Scientist: The target is an aromatic ring hydroxylase from Spirochaetota, possibly just one domain: MAMASDQDIEDALYDVIDPELNMNIVDLGLVYRTHVAEGNIAEVDFTLTYPGCPLGDSIAADIVAQIKKQTDVTEVRANIVWHPPWSHEMMSENARLLMGYPI
The starting binder is a nanobody: QVQLQESGGGLVQAGGSLRLSCAASGYTVSDYVQGWYRQAPGKEREFVAAINIDGGTYYADSVKGRFTISRDNAKNTVYLQMNSLKPEDTAVYYCAALDTVTLRWQYWGQGTQVTVSS

The predicted pose of the binder on its target:
């Protein structure tokens, strides 16, 4: 029986890299929600660093690919969301240290 | 092969000073974020200080104004100057380097004991 958890989904997302910033989307603070719904379906709400970023489809495809590779979920739903707007304050402490932002 | 080696720990009276050193080999300290953590018995390891690639410095609130992190690129060494020491600063101090790809503190020294007596 497949027993994926919300944490299993988030762990897979550390391998999804924003190709402009060369940093994983979890540390960038782009992942707003991870959830395993009934039927072992992964749901991911994610954002981009600015509206109109051309990488939305490629990041969504990589989200699906990494979760399917690393978990036994039956389906992955990756949704681009825009609220709240992303800011560098959403980055992890280590990402802010590397990028030179206040922690 | 990466190695970090701390030195400079010891016993000191409250109000005193110590300077910790972290000699690095297998990488260049100015290419990584360098940090100091500490761990007292029975407590979780906690952040003390970090120095960014660009030279920016960061401190835990409990040590701001008393501790200074620095580096000497010619010696490939990171320092923690600890002034106005308090018994609450007693801990094993670890230096560490942040892996810029994984964003994890991947490399750690073995630790050096700092003991502050009243």
């Amino acid at each position: 029986m497949a027993m994926a958890s919300d944490q299993d989904i988030e762990d897979a997302l550390y391998d999804v890299i924003d190709p402009e910033l060369n940093m994983n989307i979890v540390d960038l603070g782009l992942v707003y929600r991870t959830h395993v719904a009934e039927g072992n379906i992964a749901e991911v709400d994610f954002t981009l660093t600015y509206p109109g970023c051309p990488l939305g489809d490629s990041i969504a495809a990589d989200i699906v690919a990494q979760i399917k590779k690393q978990t036994d979920v039956t389906e992955v739903r990756a949704n681009i969301v825009w609220h709240p707007p992303w800011s560098h304050e959403m980055m992890s402490e280590n990402a802010r240290l590397l990028m030179g932002y206040p922690i | 092969q990466v190695q970090l080696q701390e030195s400079g720990g010891g016993l000191v009276q409250a109000g005193g000073s110590l300077r910790l050193s972290c000699a690095a080999s297998g990488y260049t300290v100015s290419d990584y974020v360098q940090g100091w953590y500490r761990q007292a018995p029975g407590k979780e390891r906690e952040f003390v200080a970090a120095i960014n690639i660009d030279g920016g410095t960061y401190y835990a609130d409990s040590v701001k104004g008393r501790f200074t992190i620095s580096r000497d690129n010619a010696k490939n060494t990171v320092y923690l100057q600890m002034n106005s020491l308090k018994p609450e600063d007693t801990a094993v101090y670890y230096c560490a380097a942040l892996d810029t790809v994984t964003l994890r503190w991947q490399y750690w020294g073995q630790g050096t004991q700092v003991t502050v007596s009243s």
How does it sit?

Colleague: These structures and binding outcomes are all computed, with no measured affinities behind them. Numbering each chain sequentially, the binder gathers around the target's N94–M99 helix. CDR3 also reaches the target's Y14, M23 and D27, while CDR2 and framework F47 meet its tail, around I103.

Scientist: The binder's R104 hydrogen-bonds to target Y14 and forms a salt bridge with D27. Would R104→A disrupt binding?

Colleague: Yes, predicted binding is severely disrupted, and no reliable pose emerges. Alanine can supply neither interaction, so arginine is probably an anchor.

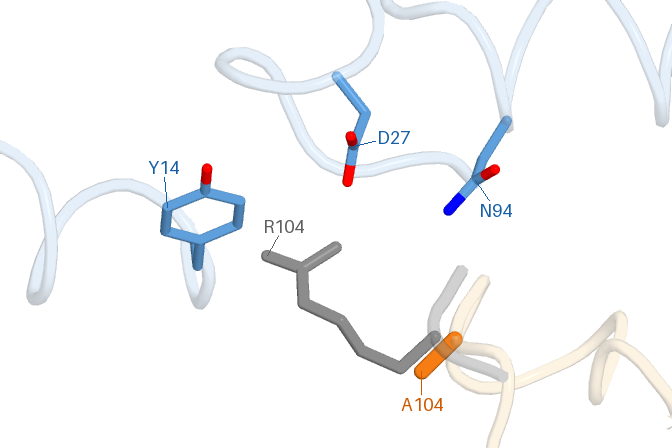
R104→A overlaid on the earlier pose near target Y14, D27 and N94, with the old side chain gray, the new orange and target residues blue. Each close-up shows one of several predicted models, with close polar atoms joined by dashes; some don't hold up in repeat predictions, and the text doesn't count them.

Scientist: The binder's G56, in CDR2, has no steady contact. What's the verdict on G56→I?

Colleague: Favorable: stronger predicted binding, so this becomes the working design. Isoleucine only grazes target G100, but the binder's N52 and Y58 gain hydrogen bonds to the helix backbone. It may help by settling the loop.

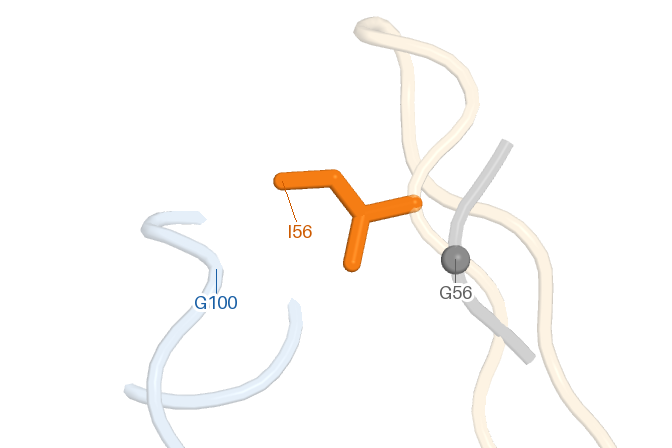
G56→I beside target G100.

Scientist: The binder's Y58 hydrogen-bonds to the target backbone and rests on L97, G100 and I103. Its L103 contacts target M23, D27, A95 and L98. How would you classify Y58→F/L103→V?

Colleague: Enhancing, by prediction, and both are carried forward. Phenylalanine keeps the packing without the hydrogen bonds. Valine trades contact with target L98 for N94, retaining a backbone hydrogen bond to N94. Compact nonpolar packing may suit these spots, but neither mutation can be credited alone.

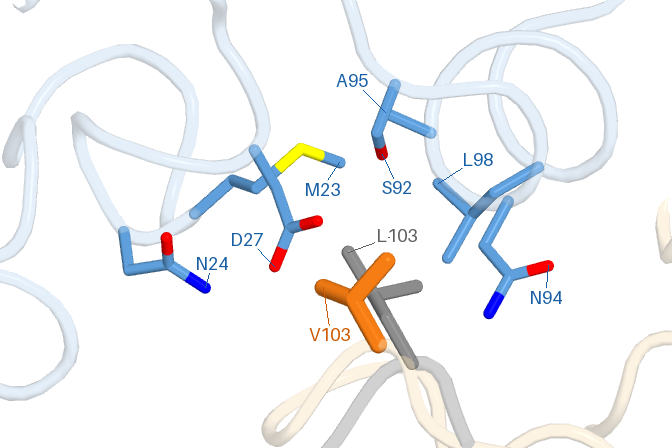
L103→V among target M23, D27, N94 and A95.

Scientist: The binder's L98, in CDR3, lies against target N94. Could L98→I boost binding?

Colleague: No, predicted binding stays level, so leucine remains. Isoleucine touches target N94 and L97, apparently filling the space about equally well.

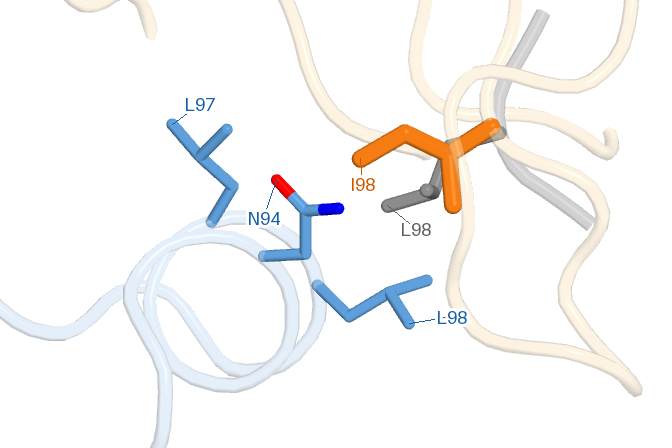
Binder L98→I near target N94, L97 and L98.

Scientist: Besides that leucine on N94, the binder's T100 touches target L98. Would L98→Y/T100→E disrupt binding?

Colleague: Yes, predicted binding drops sharply, without a convincing pose. Tyrosine may crowd the helix, or glutamate may sit poorly beside a leucine; this round cannot separate them.

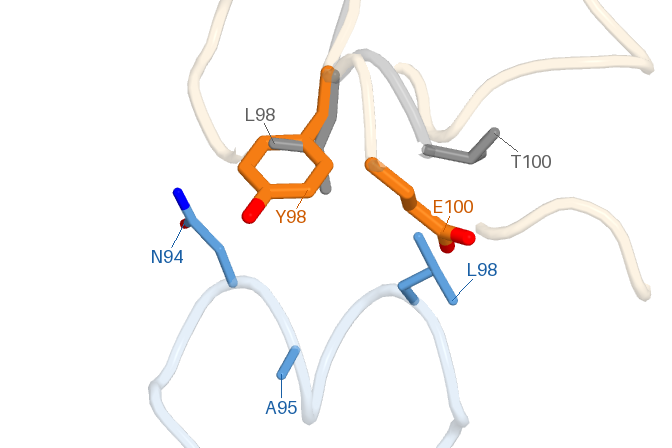
L98→Y/T100→E overlaid on the earlier pose near target N94, A95 and L98.

Scientist: The binder's V103 nestles among target M23, D27, N94 and A95. What's the verdict on V103→N?

Colleague: Unfavorable: weaker predicted binding. Asparagine hydrogen-bonds to D27 but loses M23 and A95. The new bond seemingly cannot repay the lost nonpolar packing.

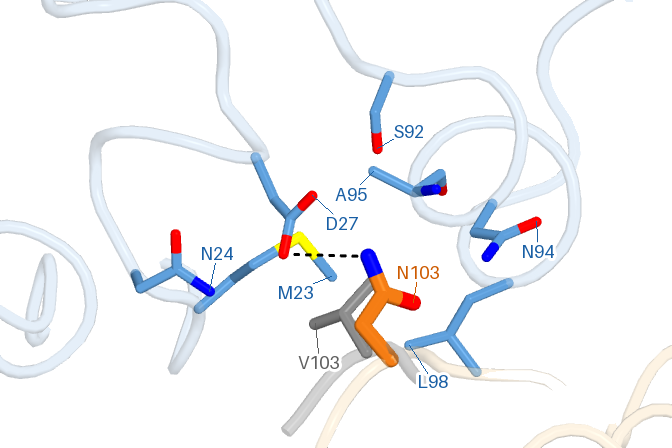
V103→N among target M23, D27, N94 and A95.

Scientist: From that same valine, is V103→Q enhancing, neutral or detrimental?

Colleague: Strongly detrimental in the prediction. Glutamine keeps all of valine's partners and adds a hydrogen bond to the target's A95 backbone, so contacts don't explain it. Burying a polar amide may be costly.

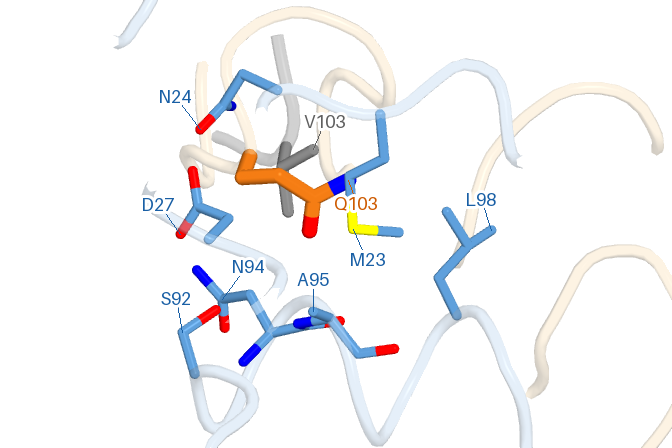
V103→Q near target M23, D27, N94 and A95.

Scientist: The binder's F58 covers target L97, G100 and I103. Could F58→W boost binding?

Colleague: No, it is expected to stay level, and phenylalanine remains. Tryptophan keeps that packing and hydrogen-bonds to the target's Y101 backbone, while binder N52 loses its bond to target L98. There seems to be room for either ring.

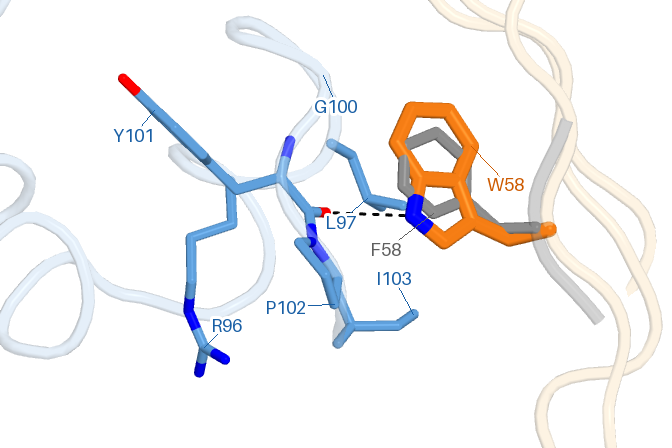
F58→W beside target L97, G100, Y101 and I103.

Scientist: Back at the binder's V103, next to target M23 and D27, would V103→K disrupt binding?

Colleague: Yes, heavily, in the model. Lysine touches target M23 and L98 but forms no salt bridge with D27 and loses A95. A long, charged side chain probably fits this partly nonpolar site badly.

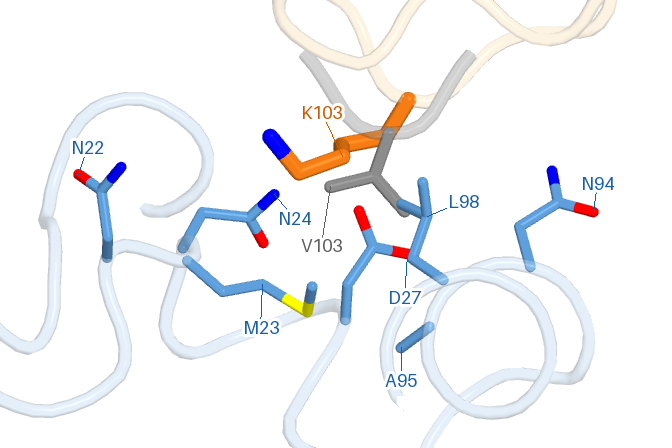
V103→K near target M23, D27 and L98.

Scientist: With binder T100 on target L98 and V103 beside D27, what's the verdict on T100→G/V103→E?

Colleague: Unfavorable: much weaker predicted binding. Glycine scarcely reaches target L98. Glutamate hydrogen-bonds to N24 but brings its negative charge near D27. Repulsion and lost packing could both contribute.

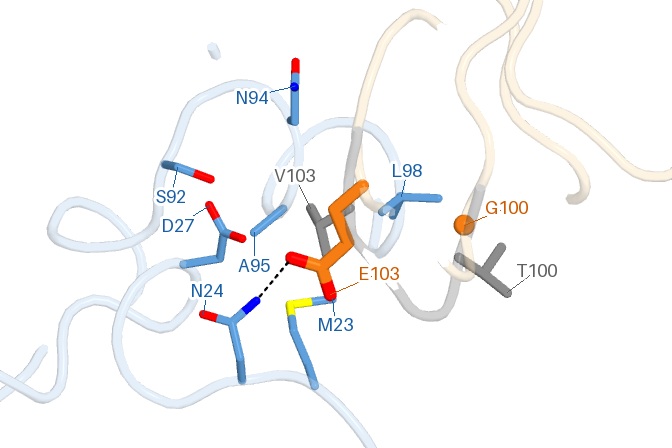
T100→G/V103→E near target M23, N24, D27 and L98.

Scientist: The binder's W105 hydrogen-bonds to target N94 and leans on L97. How would you classify W105→D?

Colleague: Detrimental, by a large predicted margin. Aspartate holds no steady contact, and binder V103 slips off target A95. Tryptophan's broad ring and hydrogen-bond donor both appear well suited to this helix.

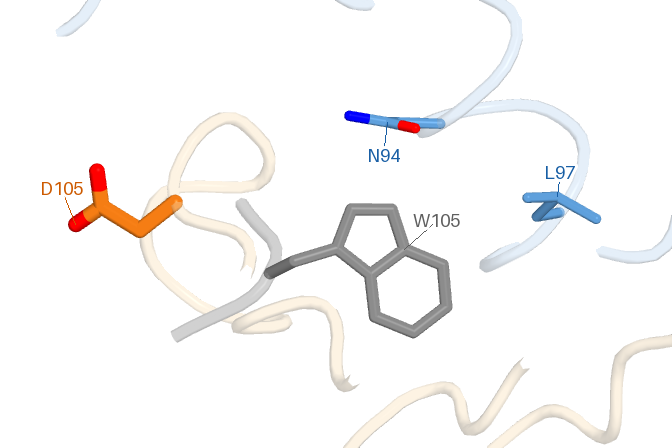
W105→D beside target N94 and L97.

Scientist: Starting again from T100 on target L98 and V103 in its niche by A95, could T100→L/V103→L boost binding?

Colleague: No, the pair is predicted to reduce binding. L100 still touches target L98, while L103 keeps the backbone hydrogen bond to N94 but no longer packs against it. That fits a preference for valine, though either mutation could be responsible.

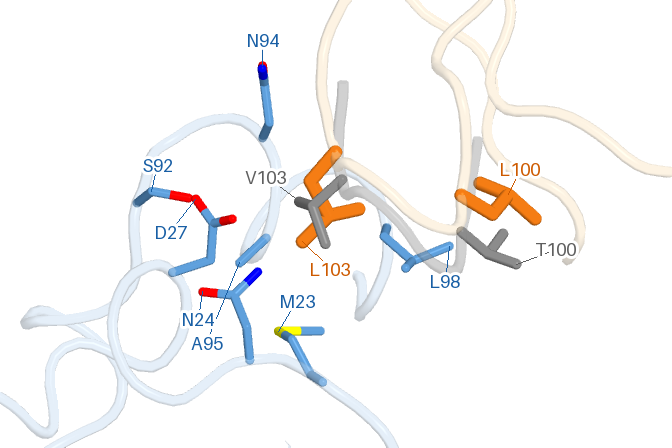
T100→L/V103→L near target M23, D27, A95 and L98.

Scientist: The binder's V33, in CDR1, meets target L98. Would V33→Y disrupt binding?

Colleague: Yes, predicted binding falls steeply, and the pose becomes uncertain. Tyrosine is probably too bulky so close to the helix.

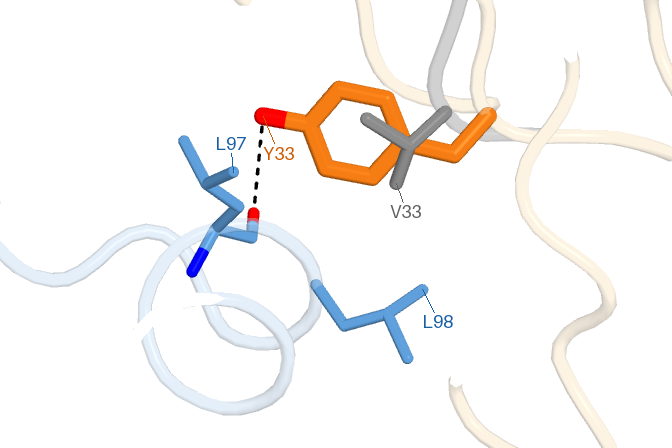
V33→Y near target L97 and L98.

Scientist: The binder's T102 just brushes target N24 and D27. What's the verdict on T102→S?

Colleague: Indifferent: no real predicted change, so threonine stays. Serine brushes the same pair, suggesting the methyl group contributes little.

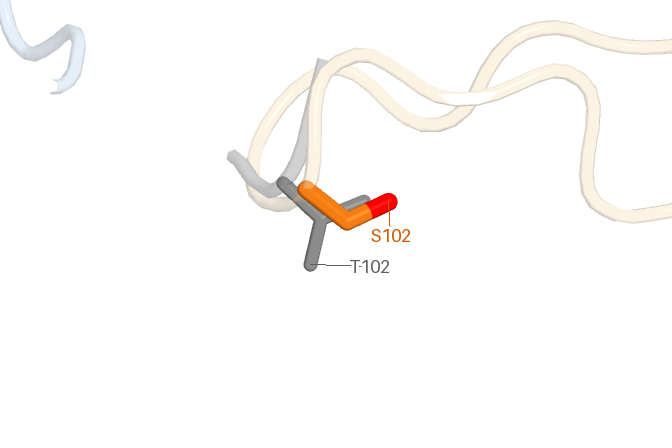
T102→S, with no target residue close enough to draw.

Scientist: The binder's I56 grazes target G100, and its L98 rests on N94. How would you classify I56→N/L98→P?

Colleague: Severely detrimental, as modelled, with no dependable pose. Proline could distort CDR3, and asparagine could undo isoleucine's benefit; their shares are unknown.

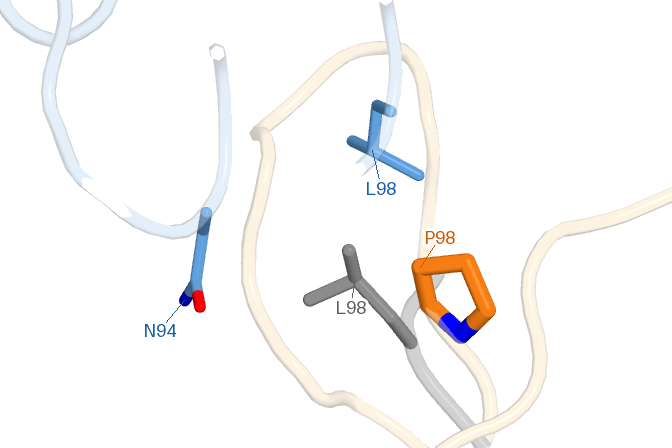
Binder L98→P near target N94 and L98.

Scientist: The binder's N52 hydrogen-bonds to the backbone of target L97 and L98. Could N52→Q boost binding?

Colleague: No, binding is predicted to weaken. Glutamine keeps only the bond to L98. Its extra carbon probably carries the amide past the spot where it can serve both.

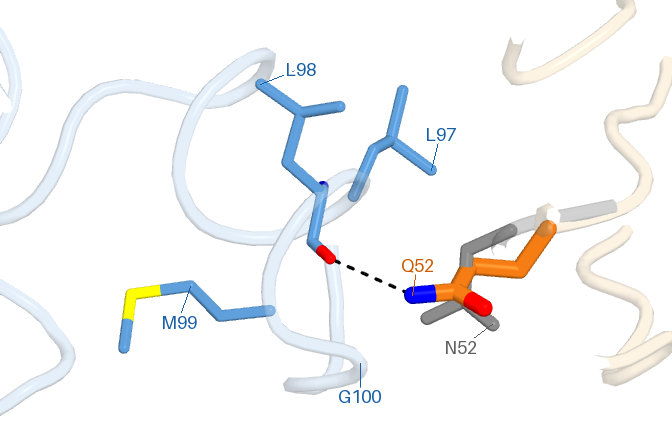
N52→Q beside target L97, L98, M99 and G100.

Scientist: The binder's V101, in CDR3, has no steady target contact. Would V101→N disrupt binding?

Colleague: No, it enhances predicted binding and joins the working design. Asparagine makes no steady contact either, though binder L98 now touches target L98. The cause is unclear; perhaps a polar residue suits this part of the loop.

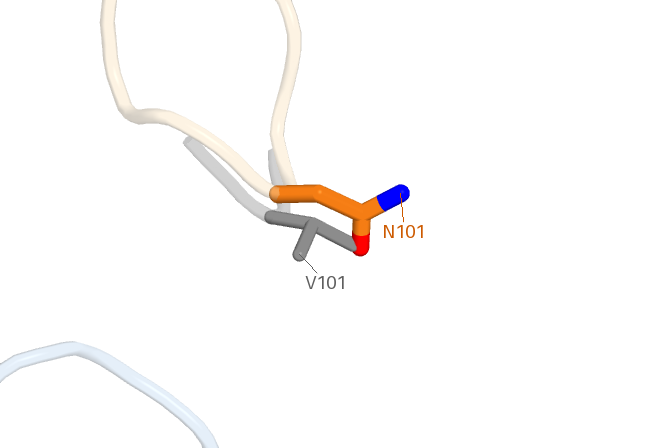
V101→N, with no target residue close enough to draw.

Scientist: Which design comes out best overall?

Colleague: The one carrying G56→I/Y58→F/V101→N/L103→V, which has a confidently modelled interface and far better predicted binding than the start: QVQLQESGGGLVQAGGSLRLSCAASGYTVSDYVQGWYRQAPGKEREFVAAINIDGITFYADSVKGRFTISRDNAKNTVYLQMNSLKPEDTAVYYCAALDTNTVRWQYWGQGTQVTVSS

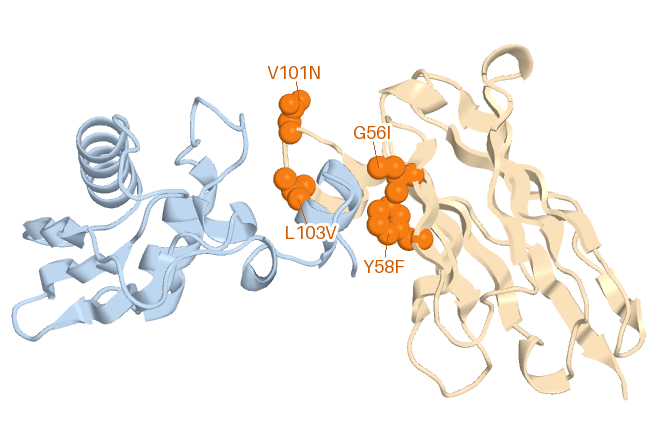
The final complex, with the target pale blue, the binder pale orange and side chains differing from the start as orange spheres.

Scientist: So what does this target want from a binder?

Colleague: The predictions favor a close fit around its N94–M99 helix. In CDR3, that means R104 pairing with target D27 and Y14, W105 against N94 and L97, and a compact nonpolar valine at 103. Binder position 98 accepts leucine or isoleucine, and the small V33 and T100 flank target L98.

In CDR2, they favor asparagine at 52 to reach the helix backbone, and an aromatic ring at 58 that joins F47 over target L97 and I103. I56 and N101 appear to help indirectly.

They disfavor polar or charged side chains at binder position 103, a bulky ring at 33, lengthening N52 and stripping away R104 or W105. An added hydrogen bond does not by itself improve predicted binding here.